# A nanobody against a fimbrial-type adhesion protein

Our target is a fimbrial-type adhesion domain-containing protein from Enterobacterales, possibly just one domain of it. The site we examine is mostly loops, with a few strand residues. All the structures and outcomes we discuss are computed, not measured.

The target sequence: MELRLHGTLIENPPCTLNDNQSLMIEFGDALSVKKIDCVNYLQRKAIPVKCTEDPGAALQVRLTGTASGFDSSALLSSVSALGIRFYLASKPLAFNSTLPIVFPGTLDLGAVPVQQPGVTLEGGEFTASAALLLEYQ

The starting nanobody, 117 residues long: QVQLQESGGGLVQAGGSLRLSCKASGITVSSYEITWYRQAPGKERELVALISSLGIRLTVDSVKGRFTISRDNVQNTVYLEMNNLKPEDTAVYYCNALNVQTLEQYWGQGTQVTVSS

The predicted pose of the binder on its target:
């Protein structure tokens, strides 16, 4: 029997997103359910990218989270028929995929609620969570 | 052991009403998204209504205004109130509990609803 050993050493960039702080995005508590259409209620947040030294290579961001069952491009929320799509500037940011970024600068993160077609939601509170990771390309 | 027990189905005339119950044991219904699905013979299972852990309610458009989902945390039970029933509502109705954080999921055995014209 042949034994094969494999390992990868990974160096993280000497950089932070949002000064290592969590980002809270509030859509408000009075969303009109008739207007949840992947356009309305778009929220944008500027996220600082800061490095203590030149990272020496190109950087990218990765969005991680659980996709909704009705839309693989939308983050699962506390309501399975309600998801969140993300953008960097005008570009869609899909789960477990990456987008290149420019250092130094800020990221223009967009988040918009989307709902499953053919349903009617009543108003109420919802939550979702994801992670945005900074990586070398 | 987690169990979901549906009850309240039966035969009813068109225009009538039924109240389905989904009683849970082994889980707390308020910690789960509880969904009613239905499946007619020869058709795929379809979503009917849900109530989220935070209390958001949802109905599919074909039953909007006729069906209402509610939750009783003391009885650990979720209800589907079905009014103005139509023959096309005839199906086996299933209760589902989903934890949206872990994707842990449980199904009941189903209860038959038959609406005669």
């Amino acid at each position: 029997m042949e034994l094969r050993l494999h390992g990868t050493l990974i160096e993280n960039p000497p950089c932070t997103l949002n000064d290592n702080q969590s980002l809270m995005i509030e859509f408000g508590d009075a969303l009109s359910v008739k207007k949840i259409d992947c356009v309305n209620y778009l929220q944008r947040k500027a996220i600082p990218v800061k490095c203590t030294e030149d990272p020496g290579a190109a950087l990218q961001v990765r969005l991680t989270g659980t996709a909704s069952g009705f839309d693989s491009s939308a983050l699962l929320s506390s309501v399975s028929a309600l998801g969140i799509r993300f953008y960097l500037a005008s570009k869609p940011l899909a789960f477990n995929s990456t987008l290149p970024i420019v250092f130094p600068g800020t990221l223009d993160l967009g988040a918009v609620p989307v709902q499953q077609p053919g349903v009617t939601l009543e108003g109420g509170e919802f939550t979702a969570s994801a992670a945005l990771l900074l990586e070398y390309q | 052991q987690v169990q979901l027990q549906e009850s309240g189905g039966g035969l009813v005339q068109a225009g009538g009403s039924l109240r389905l119950s989904c009683k849970a044991s082994g889980i707390t219904v308020s910690s789960y998204e509880i969904t009613w699905y239905r499946q007619a013979p020869g058709k795929e299972r379809e979503l009917v209504a849900l109530i989220s852990s935070l209390g958001i309610r949802l109905t599919v458009d074909s039953v909007k205004g006729r069906f209402t989902i509610s939750r009783d945390n003391v009885q650990n039970t979720v209800y589907l109130e079905m009014n103005n029933l139509k023959p096309e509502d005839t199906a086996v109705y299933y209760c589902n509990a989903l934890n949206v954080q872990t994707l842990e999921q449980y199904w009941g055995q189903g209860t038959q609803v038959t609406v005669s014209s």

Numbering runs sequentially along each chain, without an antibody scheme. The site takes in target T66, the stretch from L76 to L82, and most of Q116 to T127. At the start, the binder's CDR2 lies along the last stretch, CDR1 meets target S80, and CDR3 touches target S78 and T66. Each mutant carries one change in the binder and is compared with the parent, the best design so far.

## E33->N

We begin in CDR1, where E33 rests against target S80 and hydrogen-bonds to its side chain and backbone. E33->N is predicted to destabilize the complex severely. The model finds no reliable pose, and we keep the parent. Asparagine is shorter and uncharged, so it probably cannot reproduce glutamate's hold on the serine.

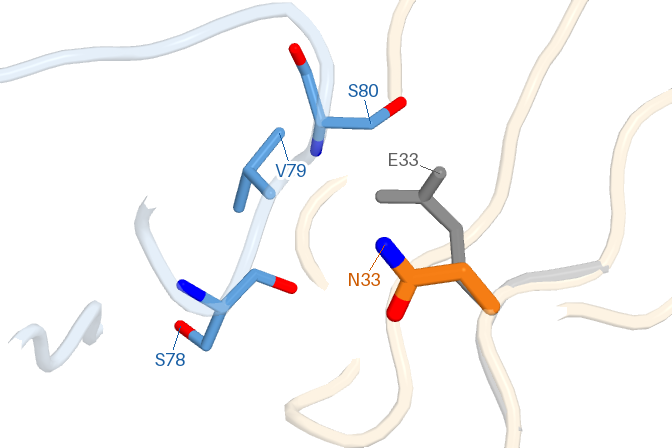
E33->N overlaid on the parent's pose near target S78, V79 and S80, with the old side chain gray, the new one orange and target residues blue. In every panel, a dashed line is a polar contact in that particular model; a bond that most other predictions lack is treated as absent in the text.

## V100->T

In CDR3, V100 sits against target S78. With V100->T the predicted effect is positive, and this mutant becomes the parent. Threonine keeps the same contact. It has valine's shape with a hydroxyl in place of a methyl, which may suit a polar serine neighbor, although no new hydrogen bond appears to explain the gain.

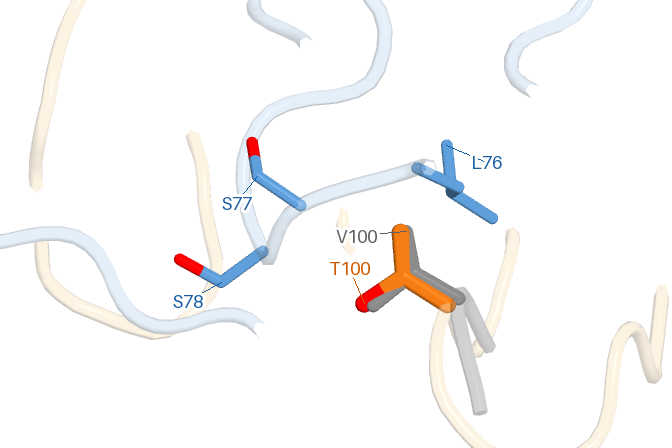
V100->T beside target L76, S77 and S78.

## I56->F

I56, in CDR2, lies against target V79, G124 and E125. The I56->F mutant is predicted to bind more tightly, so we carry it forward. The ring keeps those neighbors and also reaches target L82, L121, G123 and F126, a largely nonpolar patch. Nearby, binder R57 gains a backbone hydrogen bond with target G123, binder T59 bonds to target E122, and binder D61 to the backbone of target T120. The benefit could come from the ring, the resettled neighbors or both.

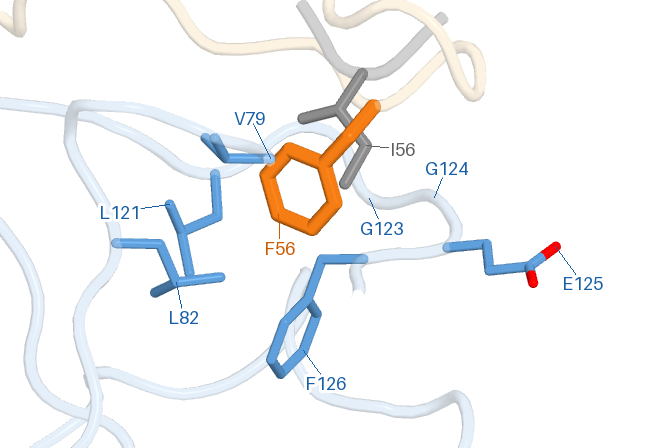
I56->F among target V79, L82, L121 and G123 to F126.

## L98->A

Back in CDR3, L98 only grazes target S80. L98->A underperforms in silico and is dropped. Alanine makes no consistent contact with the target. Since so little direct contact is lost, leucine's bulk may matter more for supporting the binder's own loop.

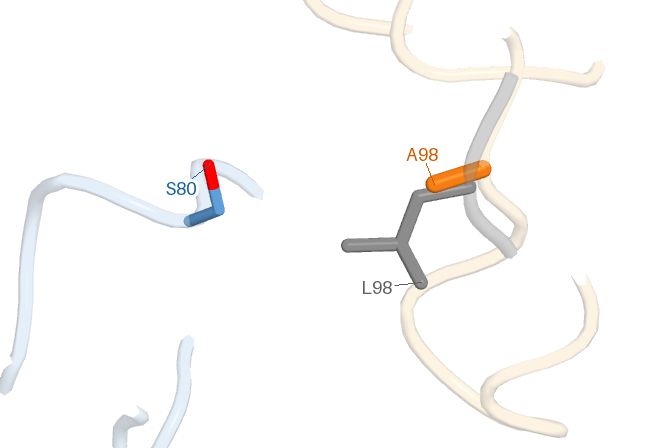
L98->A with target S80.

## L54->F

CDR2's L54 leans on target E125 and F126. By the model, the L54->F mutant is far less likely to bind, and the parent stays. No dependable pose emerges. Both side chains are hydrophobic, so the likely problem is shape: a broad, rigid ring may not fit where leucine does.

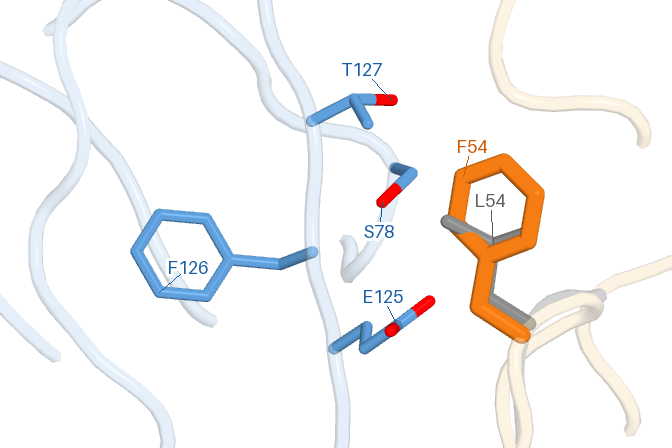
L54->F near target S78, E125, F126 and T127.

## E33->A

We return to E33, which in the current parent touches target V79 and S80 and hydrogen-bonds to the latter. The predicted effect of E33->A is strongly negative, and we set it aside. The model cannot place this mutant with confidence. Alanine has no side-chain group for hydrogen bonding, and together with the asparagine result this suggests that glutamate's reach and carboxylate anchor the interface.

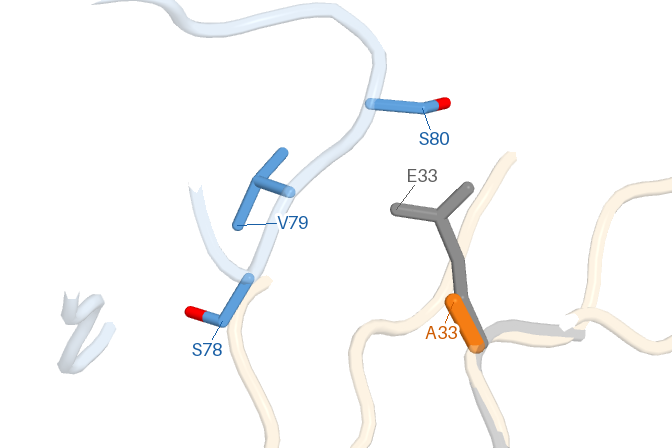
E33->A overlaid on the parent's pose, with target S78, V79 and S80.

## L98->P

L98, with its light touch on target S80, now becomes proline. L98->P is predicted to destabilize the complex, so leucine remains. Proline has no lasting target contact, and binder T100 loses its contact with target S78. Like alanine, proline removes bulk, and its constrained backbone may also shift CDR3.

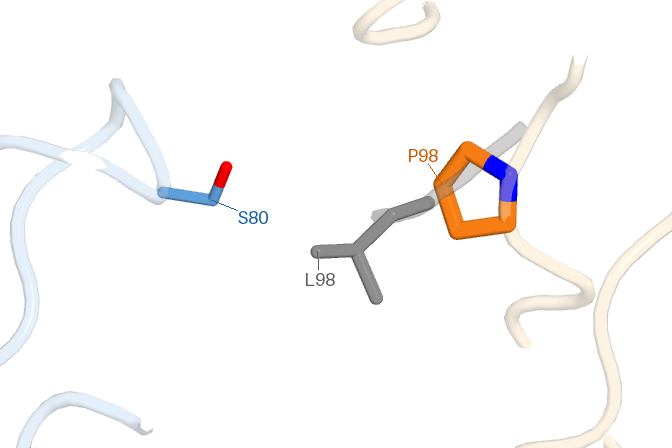
L98->P with target S80.

## L58->V

In CDR2, L58 nestles against V119 and L121 on a target strand. L58->V outperforms the parent in silico and takes its place. Valine keeps both contacts and adds target A81, while binder R57 gives up its backbone bond with target G123. A compact, branched side chain plausibly sits better in this hydrophobic spot, and valine also favors the extended backbone used in strand pairing.

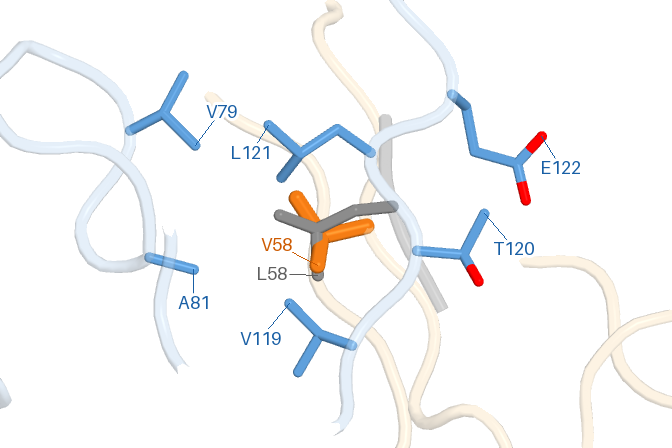
L58->V among target V79, A81 and V119 to E122.

## R57->K

Next door, R57 lies against target E122, and their backbones share a hydrogen bond. R57->K leaves predicted binding essentially unchanged, and we keep arginine. Lysine preserves both interactions. That is understandable, since the bond belongs to the main chain and both side chains are long and positive.

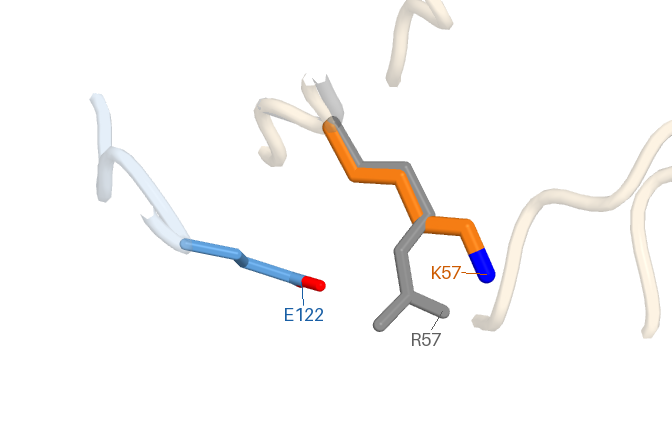
R57->K beside target E122.

## S52->D

S52, also in CDR2, just brushes target S78 and V79. The S52->D mutant is predicted to bind much more weakly and is discarded. Aspartate presses against target V79, and binder R57 gains a salt bridge with target E122, so the contacts alone do not explain the loss. One possibility is the cost of burying a negative charge beside a valine, with target E125 nearby.

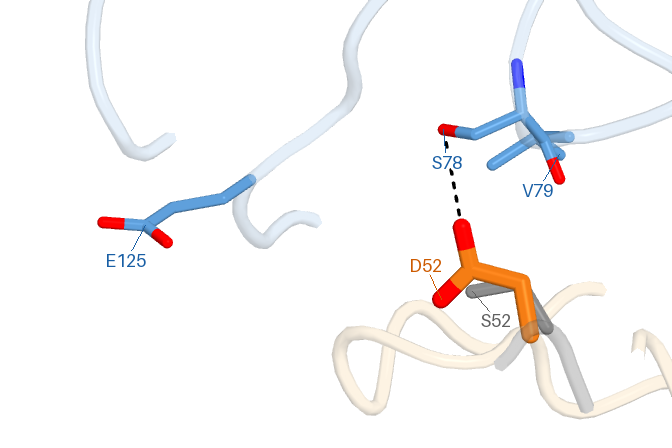
S52->D near target S78, V79 and E125.

## L98->F

Here L98, still at the fringe of target S80, becomes an aromatic residue. With L98->F the predicted effect is neutral, and the parent stands. The ring contacts target L76 and S80 without evident benefit. Taken with alanine and proline, this suggests that the position needs a sizable hydrophobic side chain more than it needs extra target contact.

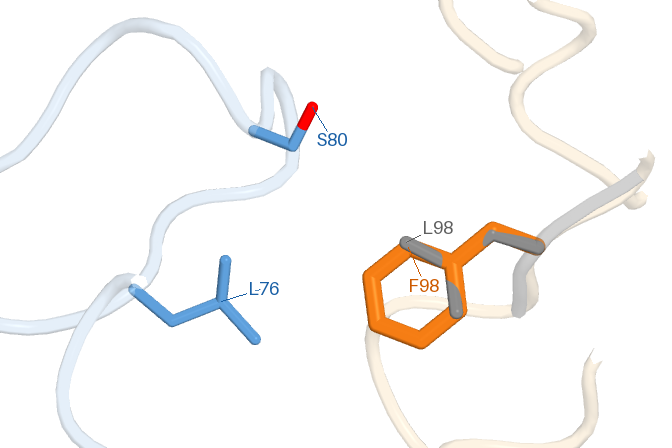
L98->F with target L76 and S80.

## T59->K

T59, in CDR2, pairs backbones with target T120 and hydrogen-bonds to target E122. T59->K performs about as well as the parent in silico and is not adopted. Lysine keeps the backbone bond and lies along target E122, forming a salt bridge. That pairing may simply replace the lost hydrogen bond, since charges near solvent often bring little net gain.

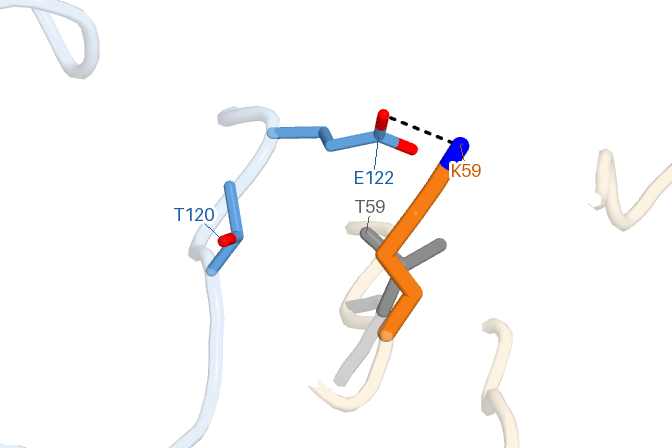
T59->K beside target T120 and E122.

## F56->V

The ring of binder F56 covers target V79, L82, L121, G123, G124 and F126. By the model, the F56->V mutant is about as likely to bind as the parent, so phenylalanine stays. Valine touches only target V79 and G124. The bonds from binder T59 to target E122 and from binder D61 to the target T120 backbone disappear, while binder S52 settles against target V79 and binder R57 forms a salt bridge with target E122. These shifts may compensate. Evidently ring size alone does not explain the earlier gain over isoleucine.

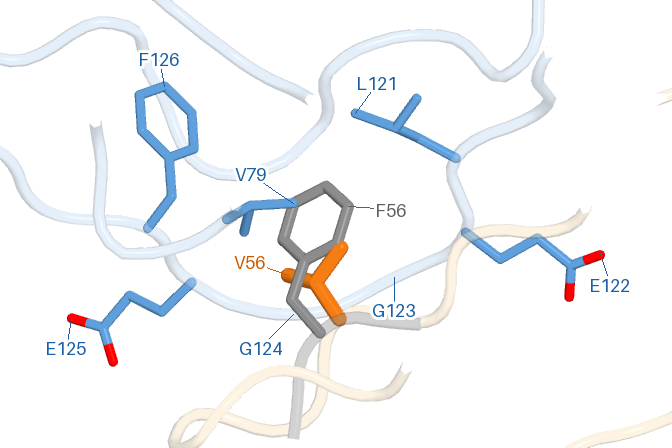
F56->V among target V79 and L121 to F126.

## V58->N

Binder V58 is tucked against target A81, V119 and L121. For V58->N, the model predicts a large destabilization of the complex, and we retain valine. It offers no trustworthy pose. Asparagine is similar in size, so polarity is the likely cause: its amide would give up water for nonpolar side chains that cannot hydrogen-bond with it.

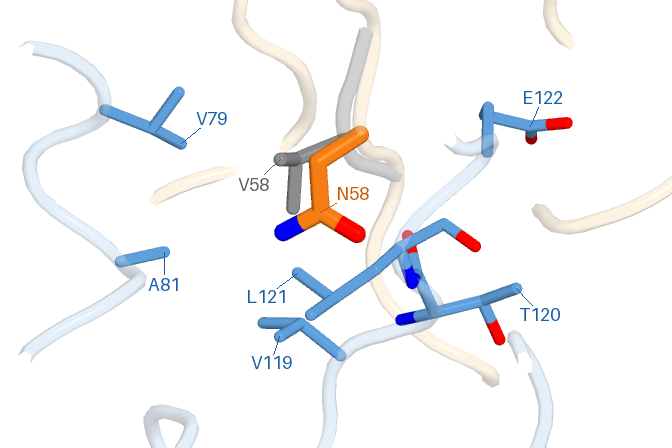
V58->N overlaid on the parent's pose, with target V79, A81 and V119 to E122.

## V58->F

The same valine, against target A81, V119 and L121, now becomes phenylalanine. V58->F underperforms badly in silico and is rejected. Again the pose is uncertain. The ring is hydrophobic but probably too large, which fits the model's preference for valine over leucine here.

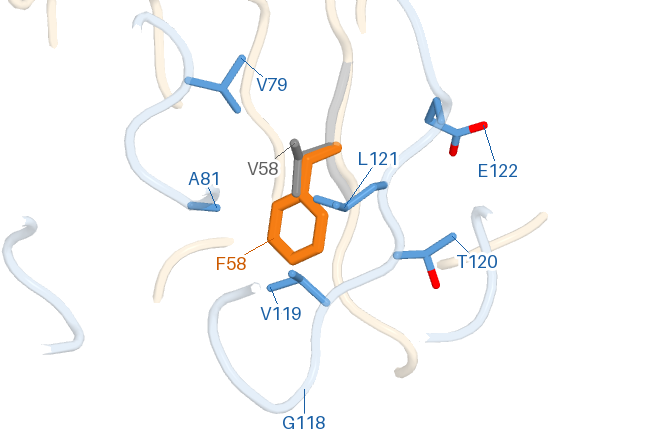
V58->F overlaid on the parent's pose, with target V79, A81 and G118 to E122.

## S31->T

S31, in CDR1, has no persistent contact with the target. S31->T is predicted neither to stabilize nor to destabilize the complex, and we keep serine. Threonine also stays clear of the target, so its extra methyl presumably has little to act on.

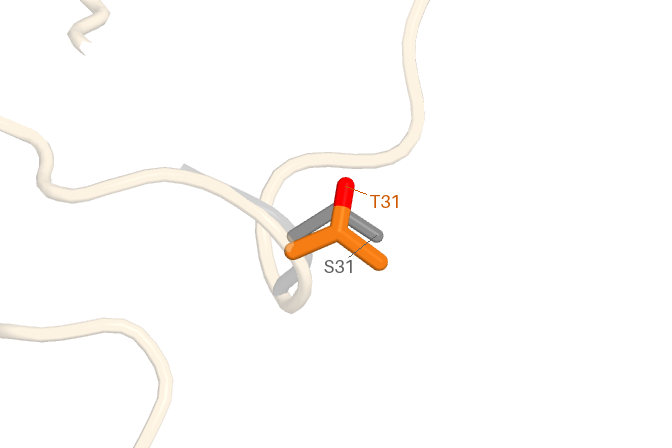
S31->T, with no target residue close enough to draw.

## T59->V

We revisit T59, with its backbone bond to target T120 and its hydrogen bond to target E122. T59->V makes no appreciable difference to predicted binding, and threonine remains. Valine keeps the backbone bond and touches target E122 without bonding to it. Binder R57 no longer rests on that glutamate but regains its backbone bond with target G123. With threonine, lysine and valine performing alike, the main chain seems to do the work here.

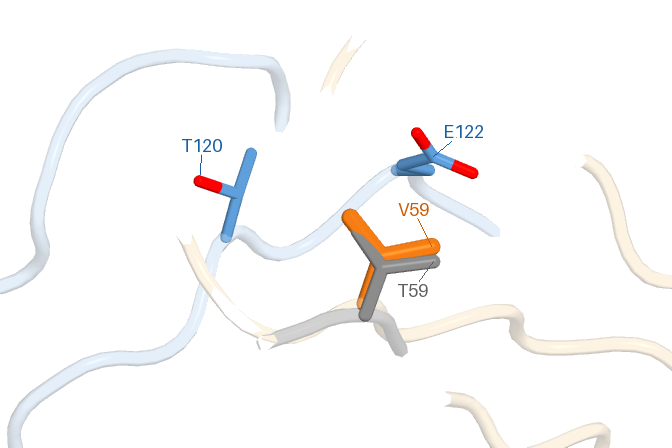
T59->V beside target T120 and E122.

## L50->W

L50, in CDR2, makes glancing contact with target V79, S80 and A81. The predicted effect of L50->W is sharply negative, so the parent is kept. No convincing pose is found. Light contact need not mean spare room, and tryptophan probably crowds the target loop that binder E33 holds.

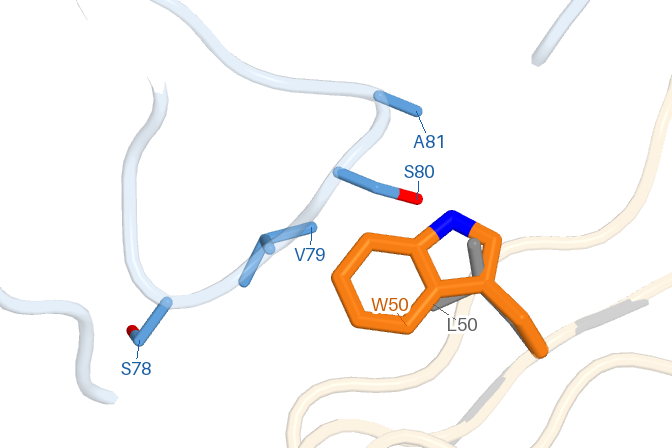
L50->W overlaid on the parent's pose, with target S78, V79, S80 and A81.

## What this target wants from a binder

The best design overall combines V100->T, I56->F and L58->V. By the model it is far more likely to bind than the starting nanobody, though its interface is predicted with only moderate confidence.

Its sequence: QVQLQESGGGLVQAGGSLRLSCKASGITVSSYEITWYRQAPGKERELVALISSLGFRVTVDSVKGRFTISRDNVQNTVYLEMNNLKPEDTAVYYCNALNTQTLEQYWGQGTQVTVSS

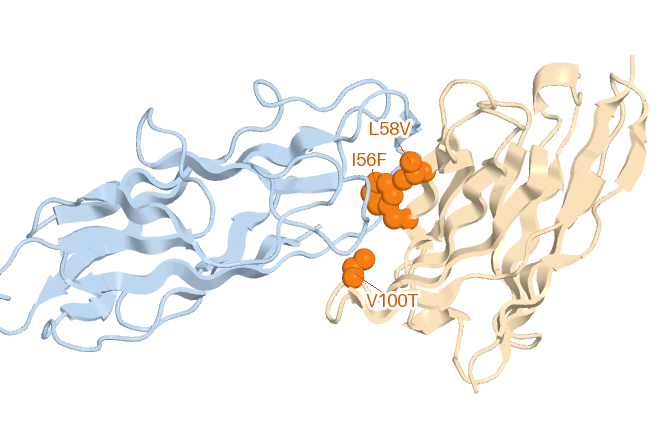
The final complex, with the target pale blue, the binder pale orange and side chains that differ from the start as orange spheres.

The predictions favor a binder that pairs backbones with the target: binder R57 with target E122, T59 with target T120, and framework D61 with target G118. Along this edge, position 57 accepts either positive residue tested, and 59 accepts polar, positive or nonpolar side chains. Binder K64 and L103 add contacts with target T120 and T66 respectively, but neither they nor D61 are varied here.

Side-chain choice matters more elsewhere in the binder. The predictions favor glutamate at 33 to hold target S80, a compact hydrophobic valine at 58 against target A81, V119 and L121, and leucine at 54 against target E125 and F126. At 56, phenylalanine beats isoleucine, though valine does about as well as phenylalanine. In CDR3, they favor threonine at 100 beside target S78, and leucine or phenylalanine at 98.

They argue against shortening and neutralizing E33, placing large rings at 50, 54 or 58, and putting a negative charge at 52, a polar amide at 58, or alanine or proline at 98. In these models, additional contacts do not by themselves make a better design, and size and polarity have to suit each spot.